Scientist: The target is an HPt domain-containing protein from Citrobacter koseri, possibly a single domain of it: MRVAGELAGVITLPATYFHFRYTGASRCVQGEFIGKLKLRLEQRDRDKVGRMAHRINGGARMMNYTPLKETCEALEVACNNEQDWETIEQLVKCVLEDMVRFNKWLAEKS

The starting antibody Fv is: VH: QVQLVESGAEVKKPGSSVKVSCKASGGSIRDLAISWVRQAPGQGPEWMGGIIIEHDYIKYAPKFQGRVTITADDFAGTVYMELSSLRSEDTAMYYCAKLQYIGVGHYFDVWGKGTTVTVSS VL: QSVLTQPPSVSAAPGQKVTISCSGSSSQIGILGLSWYQQLPGTAPKLLIYDNNKRPSGIPDRFSGSKSGTSATLGITGLQTGDEADYYCGTLDYIDSRSFVFGGGTKLTVL

The two are predicted to dock like this:
Amino acid sequence: MRVAGELAGVITLPATYFHFRYTGASRCVQGEFIGKLKLRLEQRDRDKVGRMAHRINGGARMMNYTPLKETCEALEVACNNEQDWETIEQLVKCVLEDMVRFNKWLAEKS
Amino acid sequence: QVQLVESGAEVKKPGSSVKVSCKASGGSIRDLAISWVRQAPGQGPEWMGGIIIEHDYIKYAPKFQGRVTITADDFAGTVYMELSSLRSEDTAMYYCAKLQYIGVGHYFDVWGKGTTVTVSS
Amino acid sequence: QSVLTQPPSVSAAPGQKVTISCSGSSSQIGILGLSWYQQLPGTAPKLLIYDNNKRPSGIPDRFSGSKSGTSATLGITGLQTGDEADYYCGTLDYIDSRSFVFGGGTKLTVL
Repeated sequence: MRVAGELAGVITLPATYFHFRYTGASRCVQGEFIGKLKLRLEQRDRDKVGRMAHRINGGARMMNYTPLKETCEALEVACNNEQDWETIEQLVKCVLEDMVRFNKWLAEKS
Repeated sequence: QVQLVESGAEVKKPGSSVKVSCKASGGSIRDLAISWVRQAPGQGPEWMGGIIIEHDYIKYAPKFQGRVTITADDFAGTVYMELSSLRSEDTAMYYCAKLQYIGVGHYFDVWGKGTTVTVSS
Repeated sequence: QSVLTQPPSVSAAPGQKVTISCSGSSSQIGILGLSWYQQLPGTAPKLLIYDNNKRPSGIPDRFSGSKSGTSATLGITGLQTGDEADYYCGTLDYIDSRSFVFGGGTKLTVL
């Protein structure tokens, strides 16, 4: 066992930093966020749907995952612009699909 | 600024496949959103699909789902489009183009010169 | 694949102005930014307007764009013979597939 090896392990901040970012990003694909988004859609509450899109986007921005960033931004804009519910439902579907893709991408990059 | 160059023109028989490449210069293609857009003579452009290599993200237009395959060679910095079961209606100019994601705006800011695919018996 | 609706052609004399319309559904035009492209004969399309009304560097201010509801308009003032081209609008469409869609195109003739 080498002291230099242990210090390199402790000093490997990029690996620790990467794990933190991965953990933060995985929260946006947790069942809680998916469930909340679906419930707010069912309740026809545009403001709460838009705010959930904003929160989900936080994880996508942390990992710079462009597909989910794009769909979250589109959903938030659509809610703020009071688009019809057919349009908002389609955007929610796109967000949910991209959350699944994001989770797969994160697992494959680990 | 990234520049895009498609492979050379091709003449194909009905029922065959064509594979067109798109190479970037002046920058990496890996984190770019690259689309394939075709344009038949006398008609408007038609989006076929796109890829973001870095994100393992591929999307196809419904019209081409099942006939088009977009792939990449990350090492070579090249994106490919393969269109199968060719018909005379597939005769067109084929472009690769870079889709920009600034804000909620989506637009093609860089286009290749295009390459002709001719399908004839 | 859906096509945004544009008039097939427009014309005007040099120095005049024209407008080119583009219409679609709320899932096409009402959400995200719309772009316009100029295609001179024998060339690839070139970005003319993005995000509804913004010009990339090198595009003169006699080209303008606007959007209202499910309709968008490209305006061209001070027409020049070099403006003879096909013009296309384009945007993302979220119905069914999340595709990029273009208009059918408008041929501008400068007489």

Where is the site?

Colleague: On a mostly helical face of the target, spanning Thr66 to Asn81 and Thr87 to Glu108, with loop residues Asn64, Tyr65 and Gln83. Binder residues are marked HC or LC, for heavy or light chain, and unmarked residues are the target's. Numbering is sequential along each chain. The structures are models, so every binding effect is computed, not measured.

Scientist: Take the starting design as the template. What's the effect of HC His55Asn, in CDR-H2?

Colleague: Positive, as predicted. Histidine hydrogen-bonds to the Asn64 backbone and rests against Tyr65, Thr66, Pro67 and Trp105. Asparagine gives up Trp105 but bonds to the backbone of both Asn64 and Thr66. Its compact amide probably suits this exposed main chain. This becomes the template.

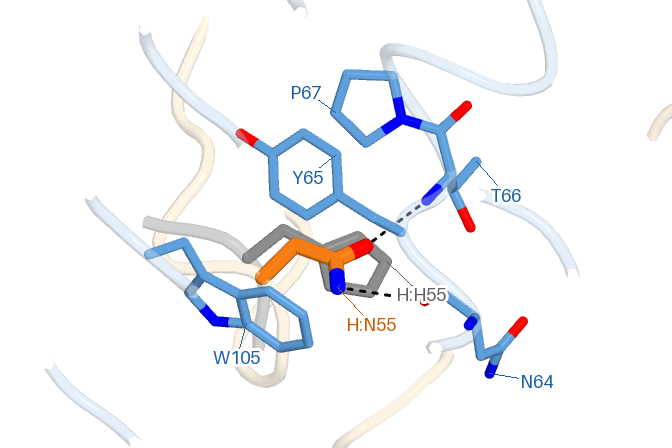
HC His55Asn beside target Asn64, Tyr65, Thr66, Pro67 and Trp105, with the old side chain gray, the new one orange and the target blue. Throughout, dashed lines are the polar contacts of just the one model drawn; the text follows the consensus of the predictions, so the two can differ.

Scientist: Tell me plainly whether HC Asn55Pro helps or harms.

Colleague: It harms predicted binding badly. The model finds no reliable placement for the binder. Proline cannot make asparagine's side-chain hydrogen bonds and may also distort the loop.

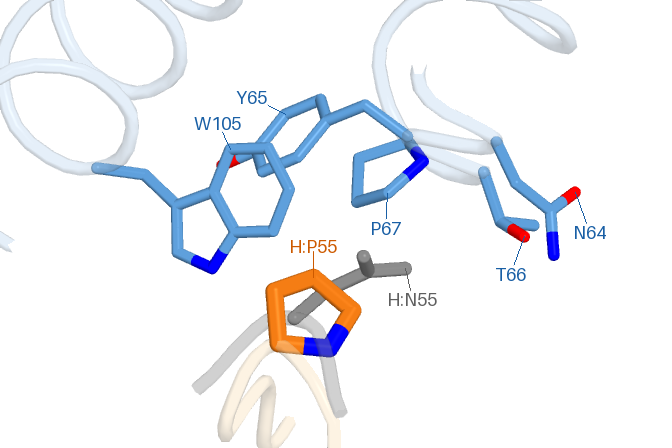
HC Asn55Pro with target Asn64 to Pro67 and Trp105.

Scientist: Would ordering HC Asn55Met + HC Asp56Trp give me a better binder?

Colleague: No, a worse one is expected. Methionine stays against Tyr65 and Pro67, but the bonds to Asn64 and Thr66 give way to a backbone bond with Tyr65. The neighboring tryptophan keeps the Trp105 contact and removes a charge conflict with Glu108. Losing the amide may outweigh that relief, though the edits aren't separated.

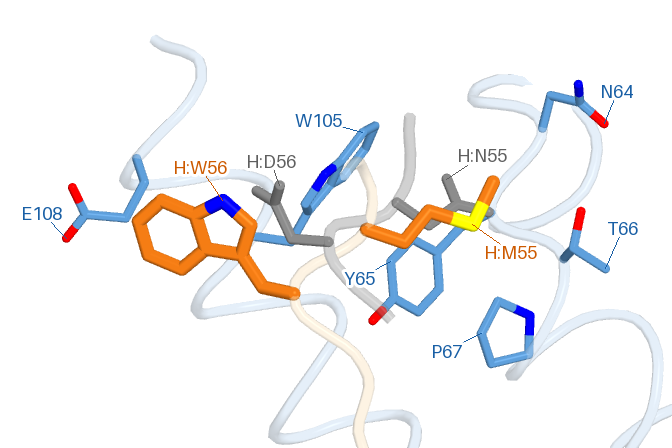
HC Asn55Met + HC Asp56Trp with target Asn64 to Pro67, Trp105 and Glu108.

Scientist: If we swap in HC Asn55Trp, does the binder hold on any differently?

Colleague: Yes, it's predicted to lose much of its hold. No convincing complex emerges. The indole is probably too bulky to approach Asn64 and Thr66 as asparagine does.

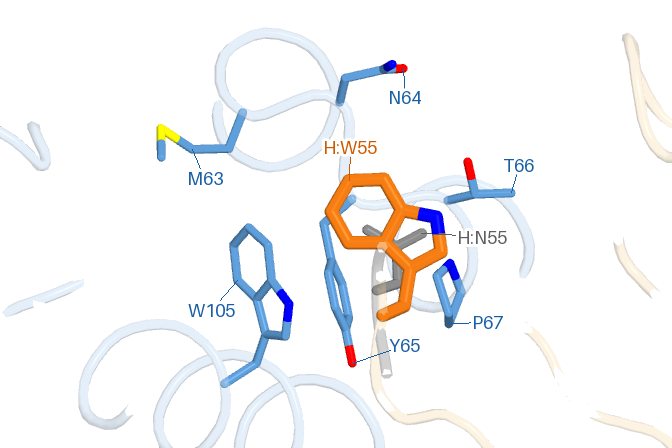
HC Asn55Trp with target Met63 to Pro67 and Trp105.

Scientist: What's the effect of LC Arg98Trp, in CDR-L3?

Colleague: Strongly negative, by prediction. The template's arginine forms a salt bridge with Asp98, despite lying near the positive Arg101. With tryptophan the docking becomes uncertain, perhaps because the charge pairing is gone or the ring fits poorly.

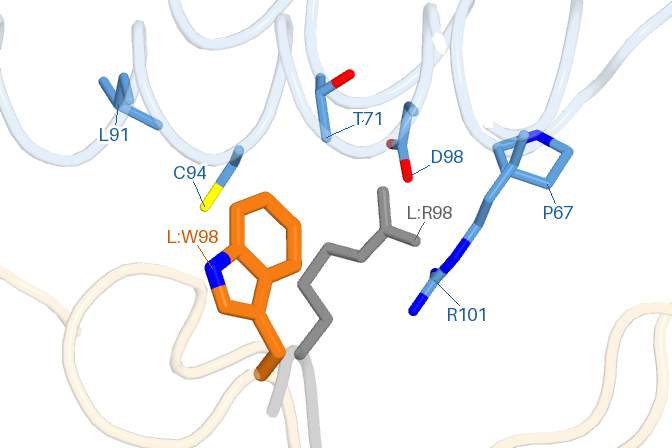
LC Arg98Trp laid onto the earlier design's pose, with target Pro67, Thr71, Leu91, Cys94, Asp98 and Arg101.

Scientist: Does HC Asn55Pro + HC Tyr101Trp help or harm?

Colleague: It harms modeled binding severely. HC Tyr101, in CDR-H3, lies against Thr66 and Glu70 and hydrogen-bonds to Lys69, while the variant has no dependable binding position. Proline alone already does that, so we learn little about the tryptophan.

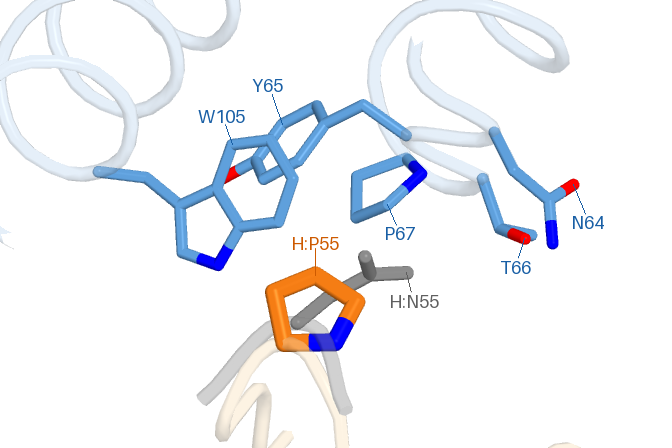
HC Asn55Pro with target Asn64 to Pro67 and Trp105.

Scientist: Would HC Asn55Lys + HC Tyr101Gly + LC Ile95Asn give me a better binder?

Colleague: No, a far worse one is predicted. It removes the amide at Asn64, the ring at Glu70 and the CDR-L3 isoleucine touching Gln90. The model can't settle on a complex, and no single edit can take the blame.

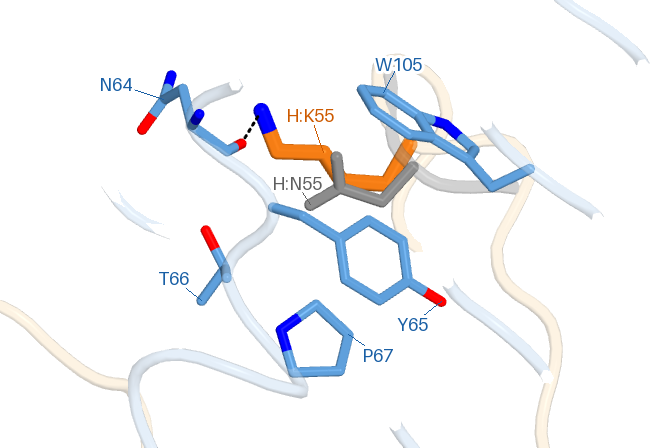
HC Asn55Lys with target Asn64 to Pro67 and Trp105.

Scientist: Does the hold change with HC Asn55Tyr?

Colleague: Yes, the computed hold weakens. Tyrosine still bonds to the Asn64 backbone, bonds to Thr66 and reaches Trp105, so its own contacts don't explain the drop. However, HC Ile52 leaves Thr66, HC Asp56 leaves Trp105 and LC Ile95 leaves Gln90, while other contacts appear. The larger ring may shift how the binder sits.

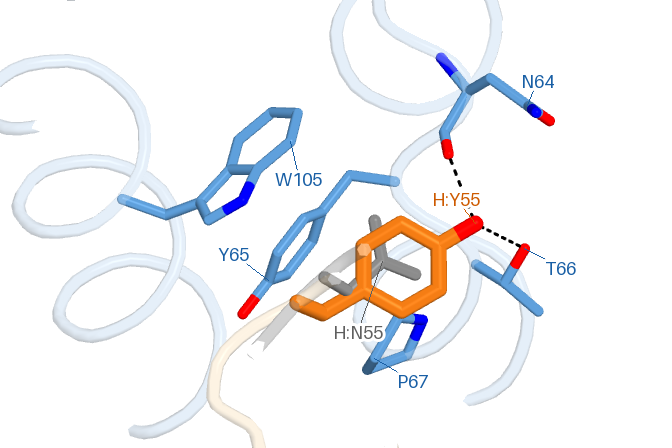
HC Asn55Tyr with target Asn64 to Pro67 and Trp105.

Scientist: And the effect of LC Ile31Glu + LC Tyr94Pro?

Colleague: Very negative, in the prediction. In the template, LC Ile31 of CDR-L1 touches Gln83, and LC Tyr94 of CDR-L3 meets Leu91. The variant yields no trustworthy arrangement. A charge beside a largely nonpolar patch, or proline replacing the ring, could each be responsible.

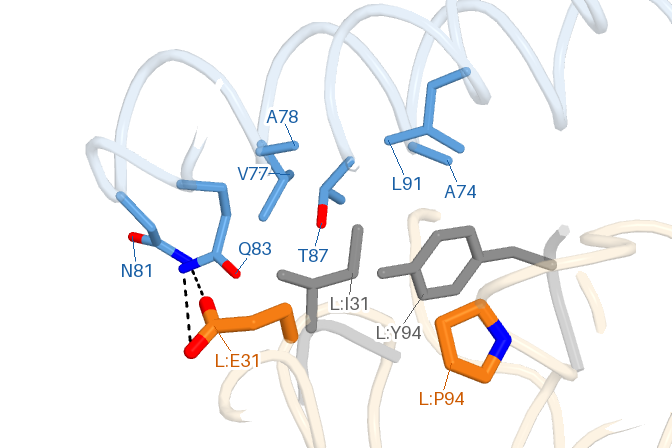
LC Ile31Glu + LC Tyr94Pro with target Ala74, Val77, Ala78, Asn81, Gln83, Thr87 and Leu91.

Scientist: Plainly, does HC Glu54Ile + LC Ile29Leu help or harm?

Colleague: It helps predicted binding, though the contacts don't show why. HC position 54 bonds to Trp105 through its backbone either way, and LC position 29, in CDR-L1, makes no lasting contact before or after. Shedding a negative charge near an acidic surface might matter. Both edits enter the template.

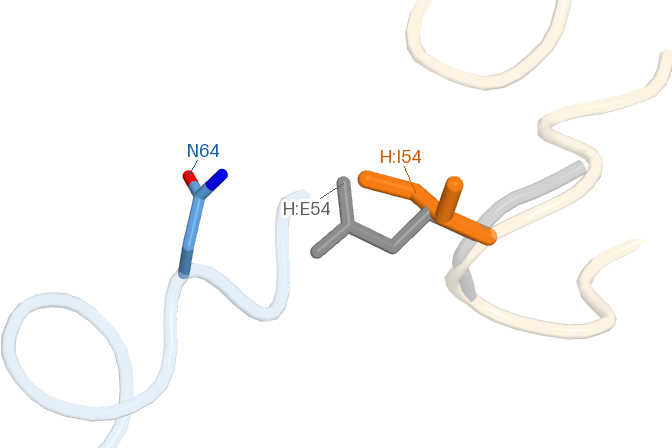
HC Glu54Ile near target Asn64.

Scientist: On this template, would ordering HC Asn55Pro give me a better binder?

Colleague: No, again a far worse one is expected. The binder has no clear placement, so the new neighbor apparently can't make up for asparagine's bonds to Asn64 and Thr66.

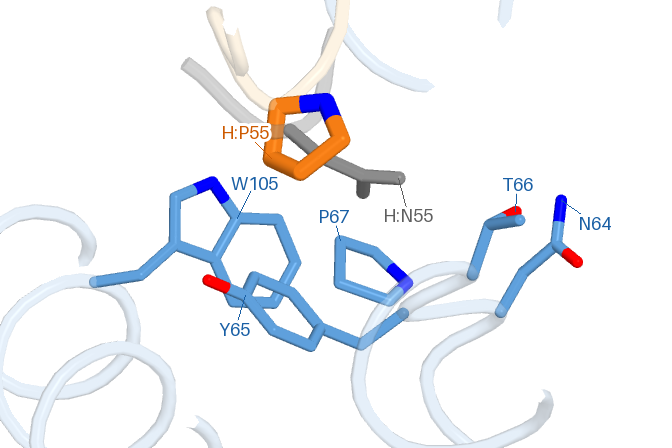
HC Asn55Pro with target Asn64 to Pro67 and Trp105.

Scientist: If we swap in HC Asn55Thr + HC Tyr57Gln + LC Ile31Tyr, does it hold differently?

Colleague: Yes, the modeled hold drops sharply, leaving no credible complex. Threonine may be too short to copy asparagine's bonds, glutamine removes a CDR-H2 ring lying against Pro67 and Arg101, and tyrosine may crowd Ala78 and Gln83, where isoleucine fits. Any of these could contribute.

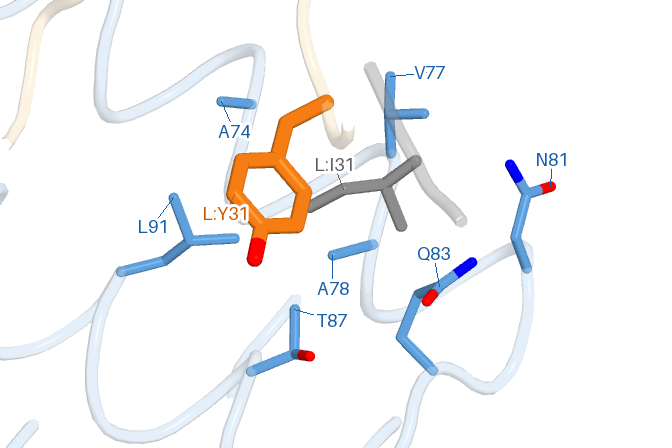
LC Ile31Tyr with target Ala74, Val77, Ala78, Asn81, Gln83, Thr87 and Leu91.

Scientist: What about HC Tyr101Ser + LC Leu92Arg + LC Ser99Gln?

Colleague: Positive, says the prediction. Serine gives up tyrosine's contact with Thr66 but hydrogen-bonds to Glu70, as HC His106 stops doing so. In CDR-L3, arginine forms a salt bridge to Glu70 where leucine had no steady contact, and position 99 remains without one. LC Ser26 also gains a bond to Gln83, the LC Gly30 backbone bonds to Asn81, and LC Ile31 reaches Ala74. Better pairing of Glu70 is a plausible cause, but the credit belongs to the set, which joins the template.

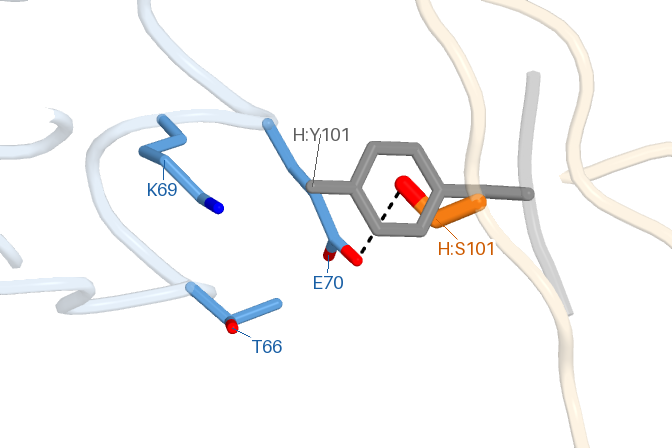
HC Tyr101Ser with target Thr66, Lys69 and Glu70.

Scientist: Does LC Tyr94Lys help or harm?

Colleague: It harms computed binding. Tyrosine hydrogen-bonds to Glu70 and nestles against Thr71, Ala74 and Leu91. Lysine keeps no stable contact, and the CDR-L1 contacts just gained disappear. A positive charge near Glu70 seems no substitute for the ring's shape.

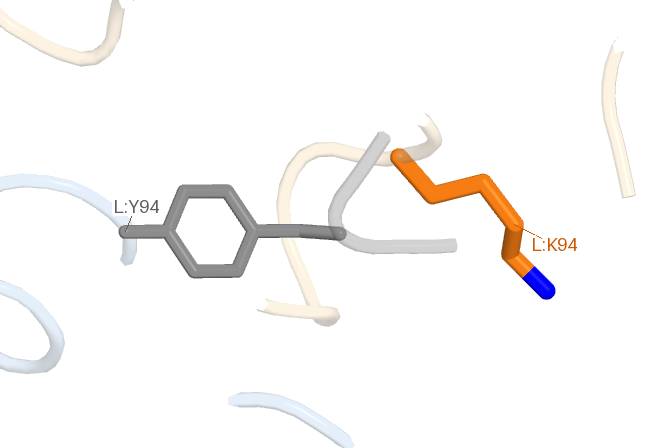
LC Tyr94Lys with the old binder laid onto the new pose and no target residue close enough to draw.

Scientist: Would HC Tyr57Leu + LC Ser26Ile + LC Arg92Asn give me a better binder?

Colleague: No, it's predicted to be far worse, with the docking unresolved. It removes the ring at Pro67 and Arg101, the hydroxyl bonding to Gln83 and the salt bridge to Glu70. Their separate costs are unknown.

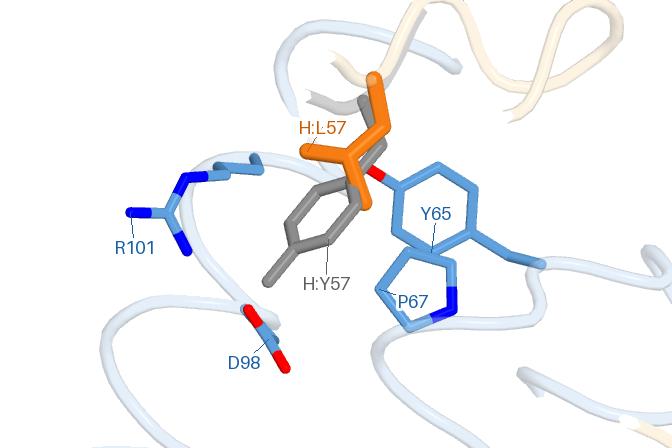
HC Tyr57Leu with target Tyr65, Pro67, Asp98 and Arg101.

Scientist: Which design is best overall?

Colleague: The current template, with HC Glu54Ile + HC His55Asn + HC Tyr101Ser + LC Ile29Leu + LC Leu92Arg + LC Ser99Gln. Its interface is confidently modeled, and its predicted binding is far better than at the start: VH: QVQLVESGAEVKKPGSSVKVSCKASGGSIRDLAISWVRQAPGQGPEWMGGIIIINDYIKYAPKFQGRVTITADDFAGTVYMELSSLRSEDTAMYYCAKLQSIGVGHYFDVWGKGTTVTVSS VL: QSVLTQPPSVSAAPGQKVTISCSGSSSQLGILGLSWYQQLPGTAPKLLIYDNNKRPSGIPDRFSGSKSGTSATLGITGLQTGDEADYYCGTRDYIDSRQFVFGGGTKLTVL

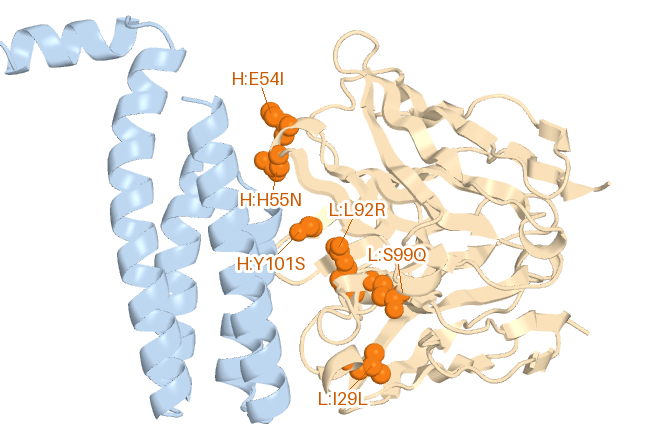
The whole final complex, with the target pale blue, the binder pale orange and side chains that differ from the start as orange spheres.

Scientist: So what does this target want from a binder?

Colleague: The predictions favor a small amide at HC position 55 to bond with the Asn64 and Thr66 backbone, tyrosine at LC position 94 to bridge Glu70 and the nonpolar patch at Ala74 and Leu91, and arginine at LC position 98, which ends up paired with Glu97 and Asp98. Single edits support each of these.

Less certainly, since the evidence comes from combined edits, they favor a small hydroxyl at HC position 101 and a positive charge at LC position 92 for Glu70, an aromatic ring at HC position 57 against Pro67 and Arg101, an aliphatic side chain at LC position 31 against Ala74, Val77 and Ala78, and serine at LC position 26 for Gln83. They argue against proline or large rings at HC position 55, lysine at LC position 94 and tryptophan at LC position 98.